Nanobody substitutions against a bacterial DUF4258 domain-containing protein

Target, the DUF4258 domain-containing protein or one domain of it: MDIHKIQTLFQNRSVKWSTHCLERMQERDILRDDVISCVLRGEIIEDYPNDFPYPSCLIFGYTTQDKVLHIVIGADETTAYVITAYYPSTDKFEADLRTRKER

Starting nanobody, numbered sequentially rather than by an antibody scheme: EVQLVESGGRLVRTGGSLRLSCAASGFTSSIKTTGWFRQAPGKEREVVAAISNSGSSTWHADFVKGRFTISRDNAKNTVYLQMNSLKPEDTAVYYCAALIETLFWFTSLLFDYWGQGTQVTVSS

This is the structural model for those sequences.
Amino acid sequence: MDIHKIQTLFQNRSVKWSTHCLERMQERDILRDDVISCVLRGEIIEDYPNDFPYPSCLIFGYTTQDKVLHIVIGADETTAYVITAYYPSTDKFEADLRTRKER
Amino acid sequence: EVQLVESGGRLVRTGGSLRLSCAASGFTSSIKTTGWFRQAPGKEREVVAAISNSGSSTWHADFVKGRFTISRDNAKNTVYLQMNSLKPEDTAVYYCAALIETLFWFTSLLFDYWGQGTQVTVSS
Repeated sequence: MDIHKIQTLFQNRSVKWSTHCLERMQERDILRDDVISCVLRGEIIEDYPNDFPYPSCLIFGYTTQDKVLHIVIGADETTAYVITAYYPSTDKFEADLRTRKER
Repeated sequence: EVQLVESGGRLVRTGGSLRLSCAASGFTSSIKTTGWFRQAPGKEREVVAAISNSGSSTWHADFVKGRFTISRDNAKNTVYLQMNSLKPEDTAVYYCAALIETLFWFTSLLFDYWGQGTQVTVSS
């Protein structure tokens, strides 16, 4: 999946937010602007081309307050789908918050 | 708390068959979806199949269509993956995973609980 395609979809407002994602964002005090900032400043750190209904990826980026954030994005040719968002921790990621620990 | 233990992975020849088992324990009533994932060396995890807790809804990835079948035995709290017509490209560590929600996107990134994995090796 191409980060520039996803960023273009966000800039064009071709984004759908899953109910799951909105609920997790509320619980985690993540604003829509934080997700948008993270995507527009971010990079793909994991890619899942065989996910269904469409490919998905994990994006590493920064909130409007420069905090590290992870966003799970699915995408088809016309739409980005925000699946979930969370502040990463060292439970599953190394200290760089980019590298997943052993699976 | 949910614990998952996979078993059944081994070496088989191309064209062979194998059944994997995923035994769940702990708060198993909280599980809404169980899935099988696989990870080959140097690749990311990919979704293979998923099944609802009732067993009435199943899904299989296109790359295993007609070859793999997910099923469950509710009396044993066990989910199975029957793998037929195995190919060398099916070589991977297979993981069982569980989610406490109804699945809306088939991605490893949503699953809460994971087993340790079982190795499947398909020789040519």

All structures and effects on binding here are computed predictions, best read as plausible estimates and not as measurements.

1. Problem: Could L109->F, in CDR3, give the binder a tighter hold on the target? Solution: No, the predicted hold is far looser. L109 rests against target Y48 and V72, whereas the variant has no reliable bound pose. A rigid aromatic ring may fit this space poorly. The starting design remains the incumbent, the best so far.

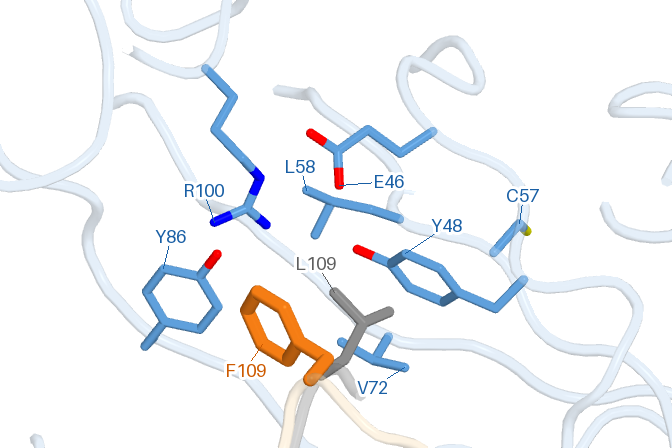
L109->F among target Y48, V72, Y86 and R100, with the old side chain gray, the new one orange and target residues blue. Each close-up shows one of several predicted models, with close polar atoms joined by dashes; only those that persist from model to model count as bonds in the text.

2. Problem: Is the CDR3 variant E101->S predicted to bind more strongly? Solution: No, it is predicted to bind far more weakly. E101 hydrogen-bonds to target H20, on a helix, and forms a salt bridge with target R24. With serine, the binder's placement becomes uncertain. This particular design may depend on the charge pair, which a short, neutral side chain cannot supply.

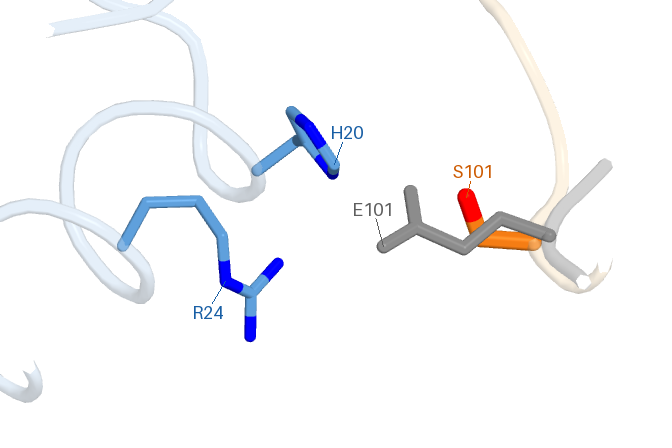
E101->S beside target H20 and R24.

3. Problem: The claim is that L109->M makes a better binder than the incumbent. Agree or disagree? Solution: Disagree; modelled binding is far worse. Methionine is hydrophobic and flexible, yet no convincing complex replaces the one in which leucine meets target Y48 and V72. Hydrophobic character alone seems insufficient here.

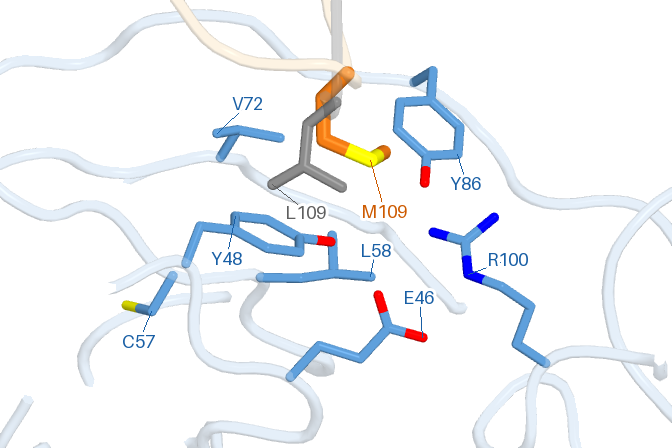
L109->M among target Y48, L58, V72 and Y86.

4. Problem: Would S108->R, in CDR3, likely compromise the binder's hold? Solution: Unlikely; the hold is expected to tighten. Serine only grazes target Y48 and D51, while arginine lies against target Y48 and R100. Binder framework residue R45 also gains a hydrogen bond to the backbone of target R103. The longer side chain's packing probably helps outweigh the cost of bringing a positive charge near target R100. This variant becomes the incumbent.

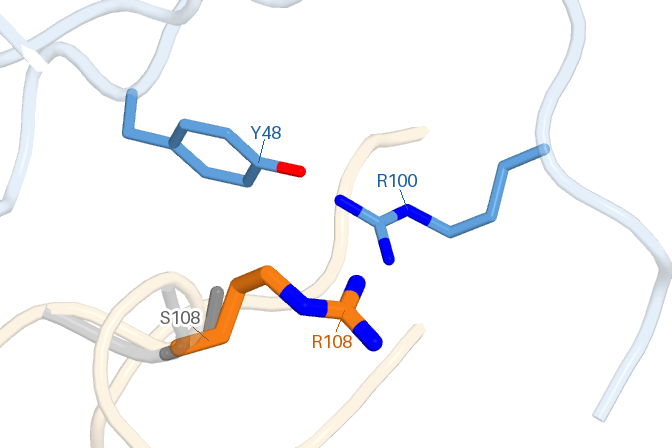
S108->R beside target Y48 and R100.

5. Problem: How do F104->Y and D112->T, both in CDR3, look for binding? Solution: Poor; predicted binding deteriorates sharply. In the incumbent, F104 contacts target S18, H20 and I83, and D112 just brushes target K92. The variant cannot be placed with confidence. Tyrosine's added hydroxyl may be hard to accommodate, but either substitution could be responsible.

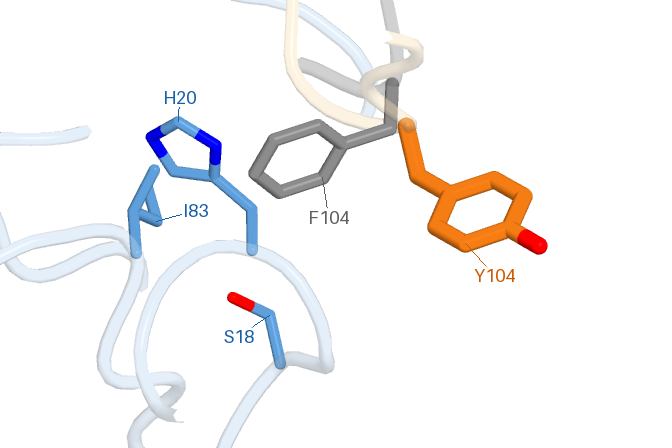
F104->Y beside target S18, H20 and I83.

6. Problem: Does W105->A, in CDR3, strengthen the binder's hold? Solution: No, computed binding gets much weaker. W105 nestles among target F52, P53, Y54, G74, Y81 and I83, and hydrogen-bonds to the backbone of target Y54. The alanine variant finds no dependable pose, presumably because a methyl group cannot replace the broad indole surface.

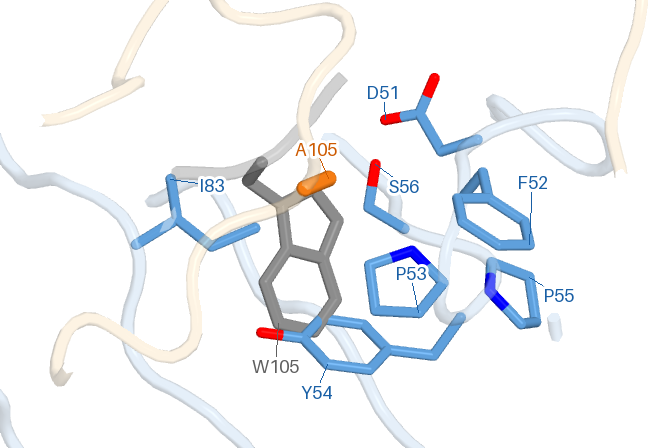
W105->A among target F52, P53, Y54 and I83.

7. Problem: Could W105->R with its neighbour F106->L give a tighter hold? Solution: No, the modelled hold is much looser. The incumbent's W105 fills a largely aromatic and hydrophobic site, while F106 leans on target F52 and shares a backbone hydrogen bond with it. No trustworthy complex emerges once both rings are gone. Burying arginine's charge could be costly, although this step does not separate that effect from leucine's.

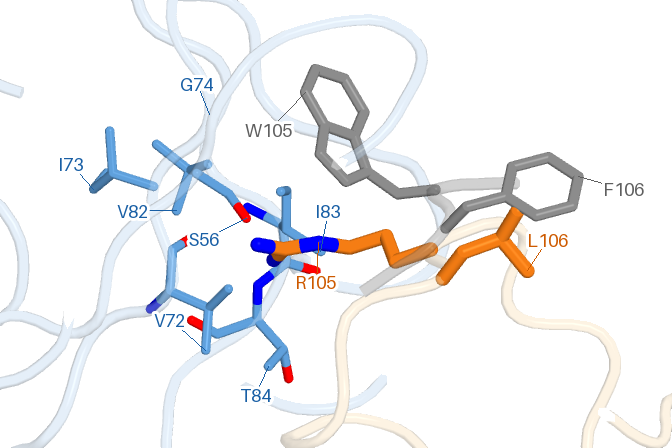
W105->R and F106->L, laid onto the incumbent's pose, near target S56, V72, G74 and I83.

8. Problem: Is the D112->F variant predicted to bind more strongly? Solution: No, the prediction is for far weaker binding. D112 makes only marginal contact with target K92, yet phenylalanine leaves the binding pose unresolved. The contacts do not explain so large a loss.

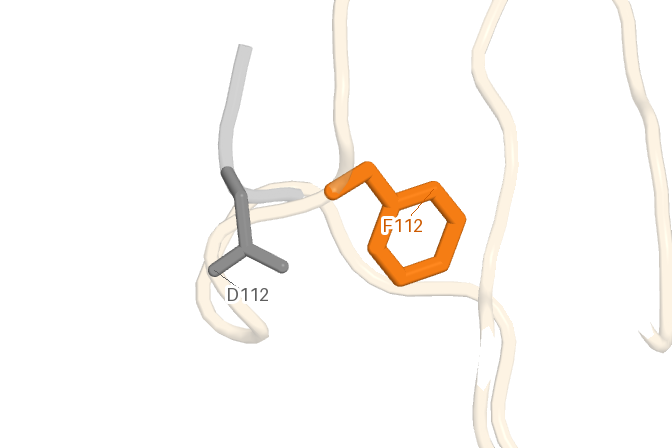
D112->F, with no target residue close enough to be drawn.

9. Problem: The claim is that F104->T with L109->E improves on the incumbent. Agree or disagree? Solution: Agree, it is predicted to bind better. The incumbent's L109 touches target Y48, L58 and V72. Glutamate keeps the contacts with Y48 and V72, adds packing and a hydrogen bond with target Y86, and forms a salt bridge with target R100, despite the like charge of target E46 nearby. T104 gives up phenylalanine's packing against target S18, H20 and I83, and only skims target F52 and P53. Elsewhere, binder E44 and F63 gain packing with target E46 and N50 respectively, and binder E101 approaches the like-charged target E23. Binder R45 and W105 lose their hydrogen bonds to the target backbone, and binder T107 loses its packing against target D51. Glutamate plausibly suits a site with hydrophobic walls and polar partners within reach, but neither substitution is tested alone. Both are carried forward.

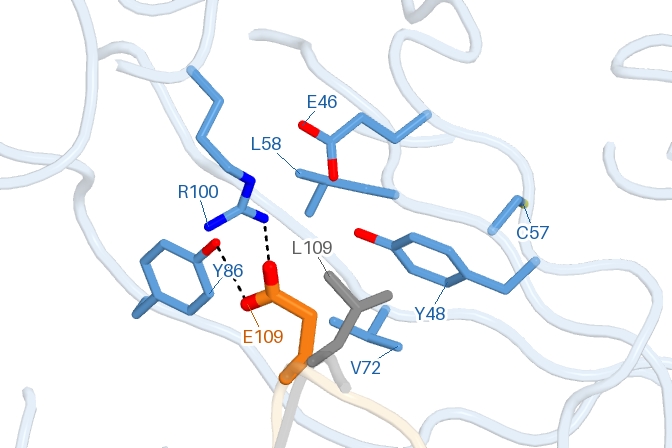
L109->E among target E46, Y48, V72, Y86 and R100.

10. Problem: Would W105->Y with L110->F, both in CDR3, likely compromise the hold? Solution: Yes, the predicted hold suffers badly. W105 spans the site running from target F52 to I83, and L110 sits against target H20, I83 and T84. The variant has no well-defined placement. Tyrosine may underfill the first site, or phenylalanine may crowd the second.

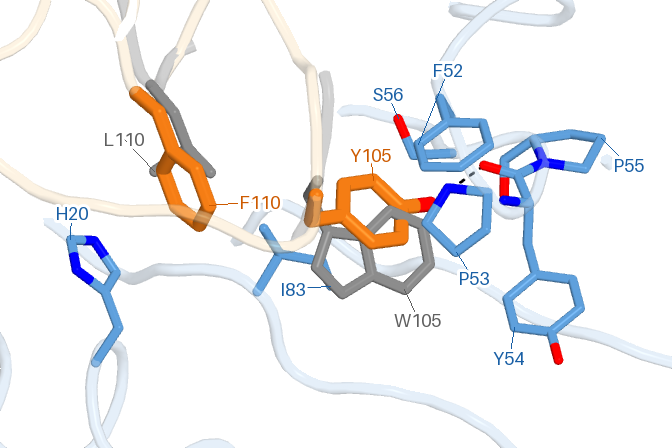
W105->Y and L110->F near target H20, F52, Y54 and I83.

11. Problem: How do F106->N and T107->Y, adjacent in CDR3, look for binding? Solution: Poor; computed binding falls steeply. F106 meets target F52 through packing and a backbone hydrogen bond, and T107 hydrogen-bonds to target D51. No credible pose remains after the change. Asparagine offers less nonpolar surface, and tyrosine may be too bulky beside this target loop, so either could contribute.

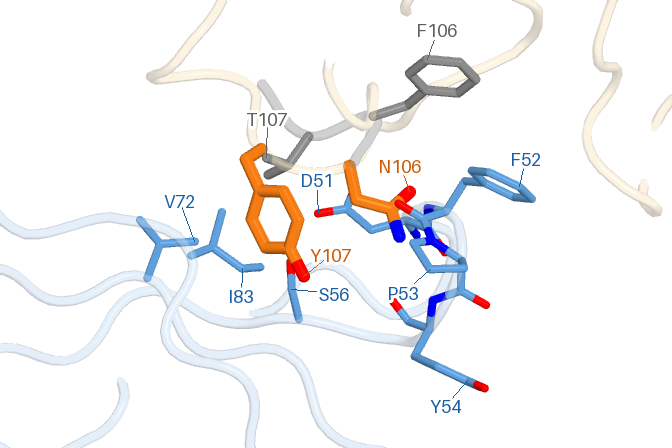
T107->Y and F106->N, laid onto the incumbent's pose, near target D51, F52, P53 and Y54.

12. Problem: Does combining F106->L, T107->N and E109->P strengthen the hold? Solution: No, binding is expected to get far weaker. The incumbent uses F106 at target F52, T107 at target D51, and E109 at target Y48, V72, Y86 and R100. The variant's own contacts cannot be assigned reliably. Proline cannot make glutamate's salt bridge and may distort the loop, though the other substitutions could matter as much.

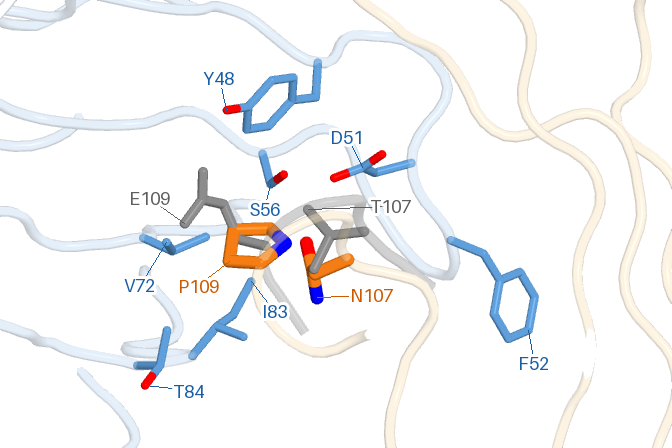
E109->P and T107->N, laid onto the incumbent's pose, near target Y48, D51, F52 and V72.

13. Problem: Could T104->W, W105->L and L110->N together give a tighter hold? Solution: No, a far looser hold is predicted. T104 hardly engages the target, but W105 and L110 cover hydrophobic surface that includes target I83. The variant settles into no clear pose. Shrinking one of those side chains and making the other polar probably sacrifices packing, and a tryptophan at binder position 104 does not rescue the combination.

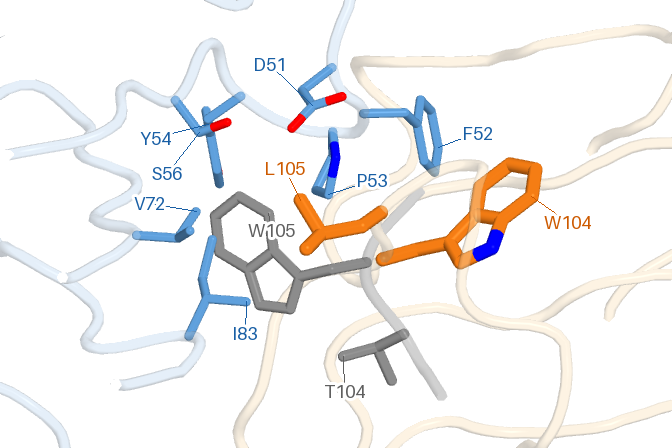
W105->L and T104->W near target F52, P53, Y54 and I83.

14. Problem: Is the CDR3 variant L103->I predicted to bind more strongly? Solution: No, its predicted binding is weaker. Leucine presses against target H20, which isoleucine scarcely reaches. Binder E101 is also no longer close to the like-charged target E23, but that is not enough to compensate. The two side chains are isomers, so branching nearer the backbone seems to spoil the fit. The incumbent keeps L103.

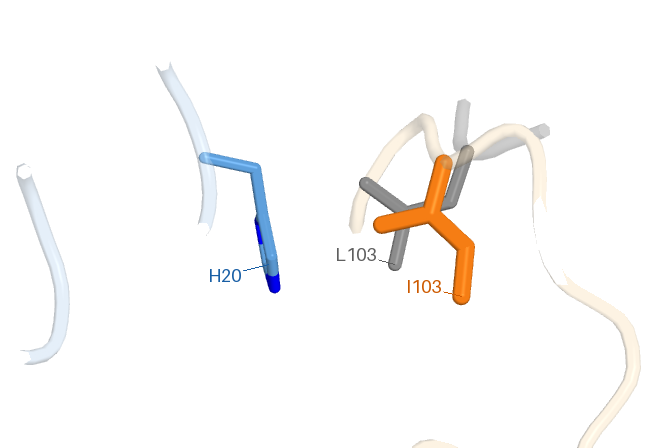
L103->I beside target H20.

15. Problem: The claim is that S52->R in CDR2, with E101->S and T104->E in CDR3, beats the incumbent. Agree or disagree? Solution: Agree, modelled binding is better. Binder S52 has no consistent target contact, and arginine there just reaches target F52. S101 keeps the hydrogen bond to target H20, giving up both the salt bridge with target R24 and the like-charge encounter with target E23. E104, like threonine, only brushes target F52 and P53, while binder L103 gains packing against target S18. E101->S alone was very damaging in step 2, so its effect appears to depend on the surrounding design. Relief of repulsion may help here, but no single substitution can be credited. All three enter the incumbent.

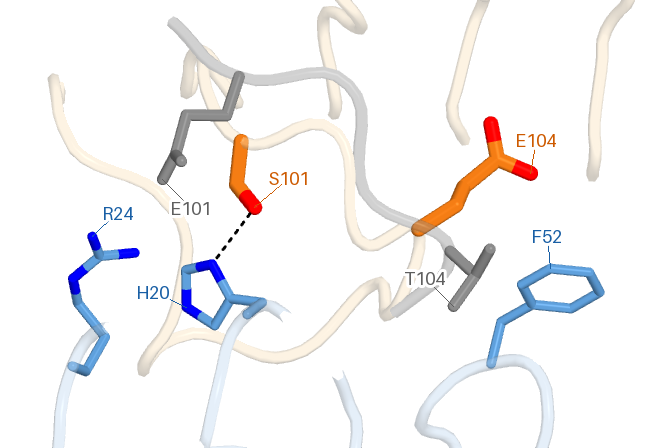
E101->S and T104->E near target H20, R24 and F52.

16. Problem: Would F106->S likely compromise the hold? Solution: Yes, a severe loss is predicted. F106 rests on target F52 and hydrogen-bonds to it backbone to backbone, whereas the serine variant has no secure pose. Serine could in principle make the same bond, which suggests that the ring matters, through its packing or by holding the loop in shape.

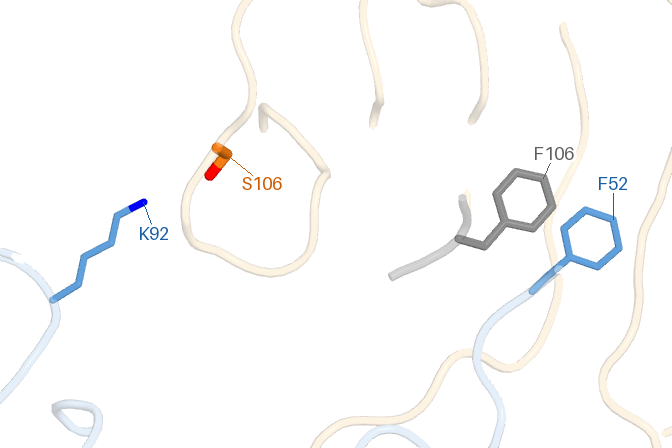
F106->S, laid onto the incumbent's pose, with target F52 and K92.

The best design overall comes from step 15 and is predicted to bind far better than the starting nanobody, with a confidently modelled interface. Relative to the start, it carries S52->R, E101->S, F104->E, S108->R and L109->E.

Final sequence: EVQLVESGGRLVRTGGSLRLSCAASGFTSSIKTTGWFRQAPGKEREVVAAIRNSGSSTWHADFVKGRFTISRDNAKNTVYLQMNSLKPEDTAVYYCAALISTLEWFTRELFDYWGQGTQVTVSS

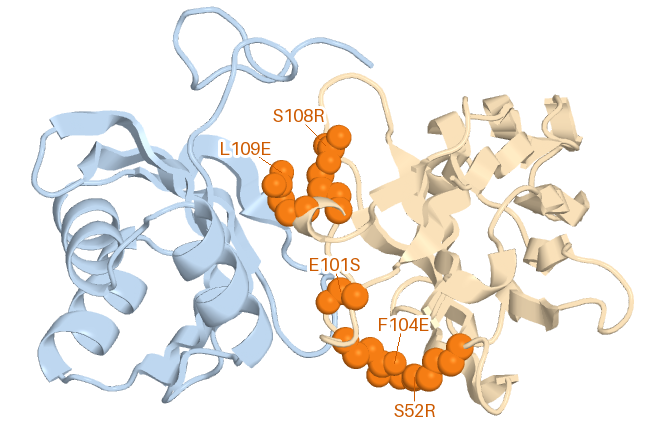
The whole final complex, with the target pale blue, the binder pale orange and side chains that differ from the start as orange spheres.

Against this target, the predictions favor an interface carried by CDR3, with an aromatic core: binder W105 among target F52, P53, Y54, G74, Y81 and I83, and binder F106 against target F52. Around target H20, they favor leucine at binder 103 and a hydrogen-bonding side chain at 101, where serine succeeds only alongside other substitutions. Binder T107, bonded to target D51, and binder L110, against target H20, I83 and T84, also look worth keeping, though neither is tested alone.

Near target Y48 and R100, the favored side chains are a long arginine at binder 108 and a glutamate at 109 that combines packing with polar bonds to target Y86 and R100. Binder 104 need not be aromatic in that setting. Outside CDR3, binder E44 meets target E46, binder E46 and F63 meet target N50, and binder W59 meets target F52.

The predictions disfavor small side chains at binder 105 or 106, isoleucine at 103, and phenylalanine or methionine at 109. They also disfavor phenylalanine in place of binder D112, even though that residue hardly contacts the target.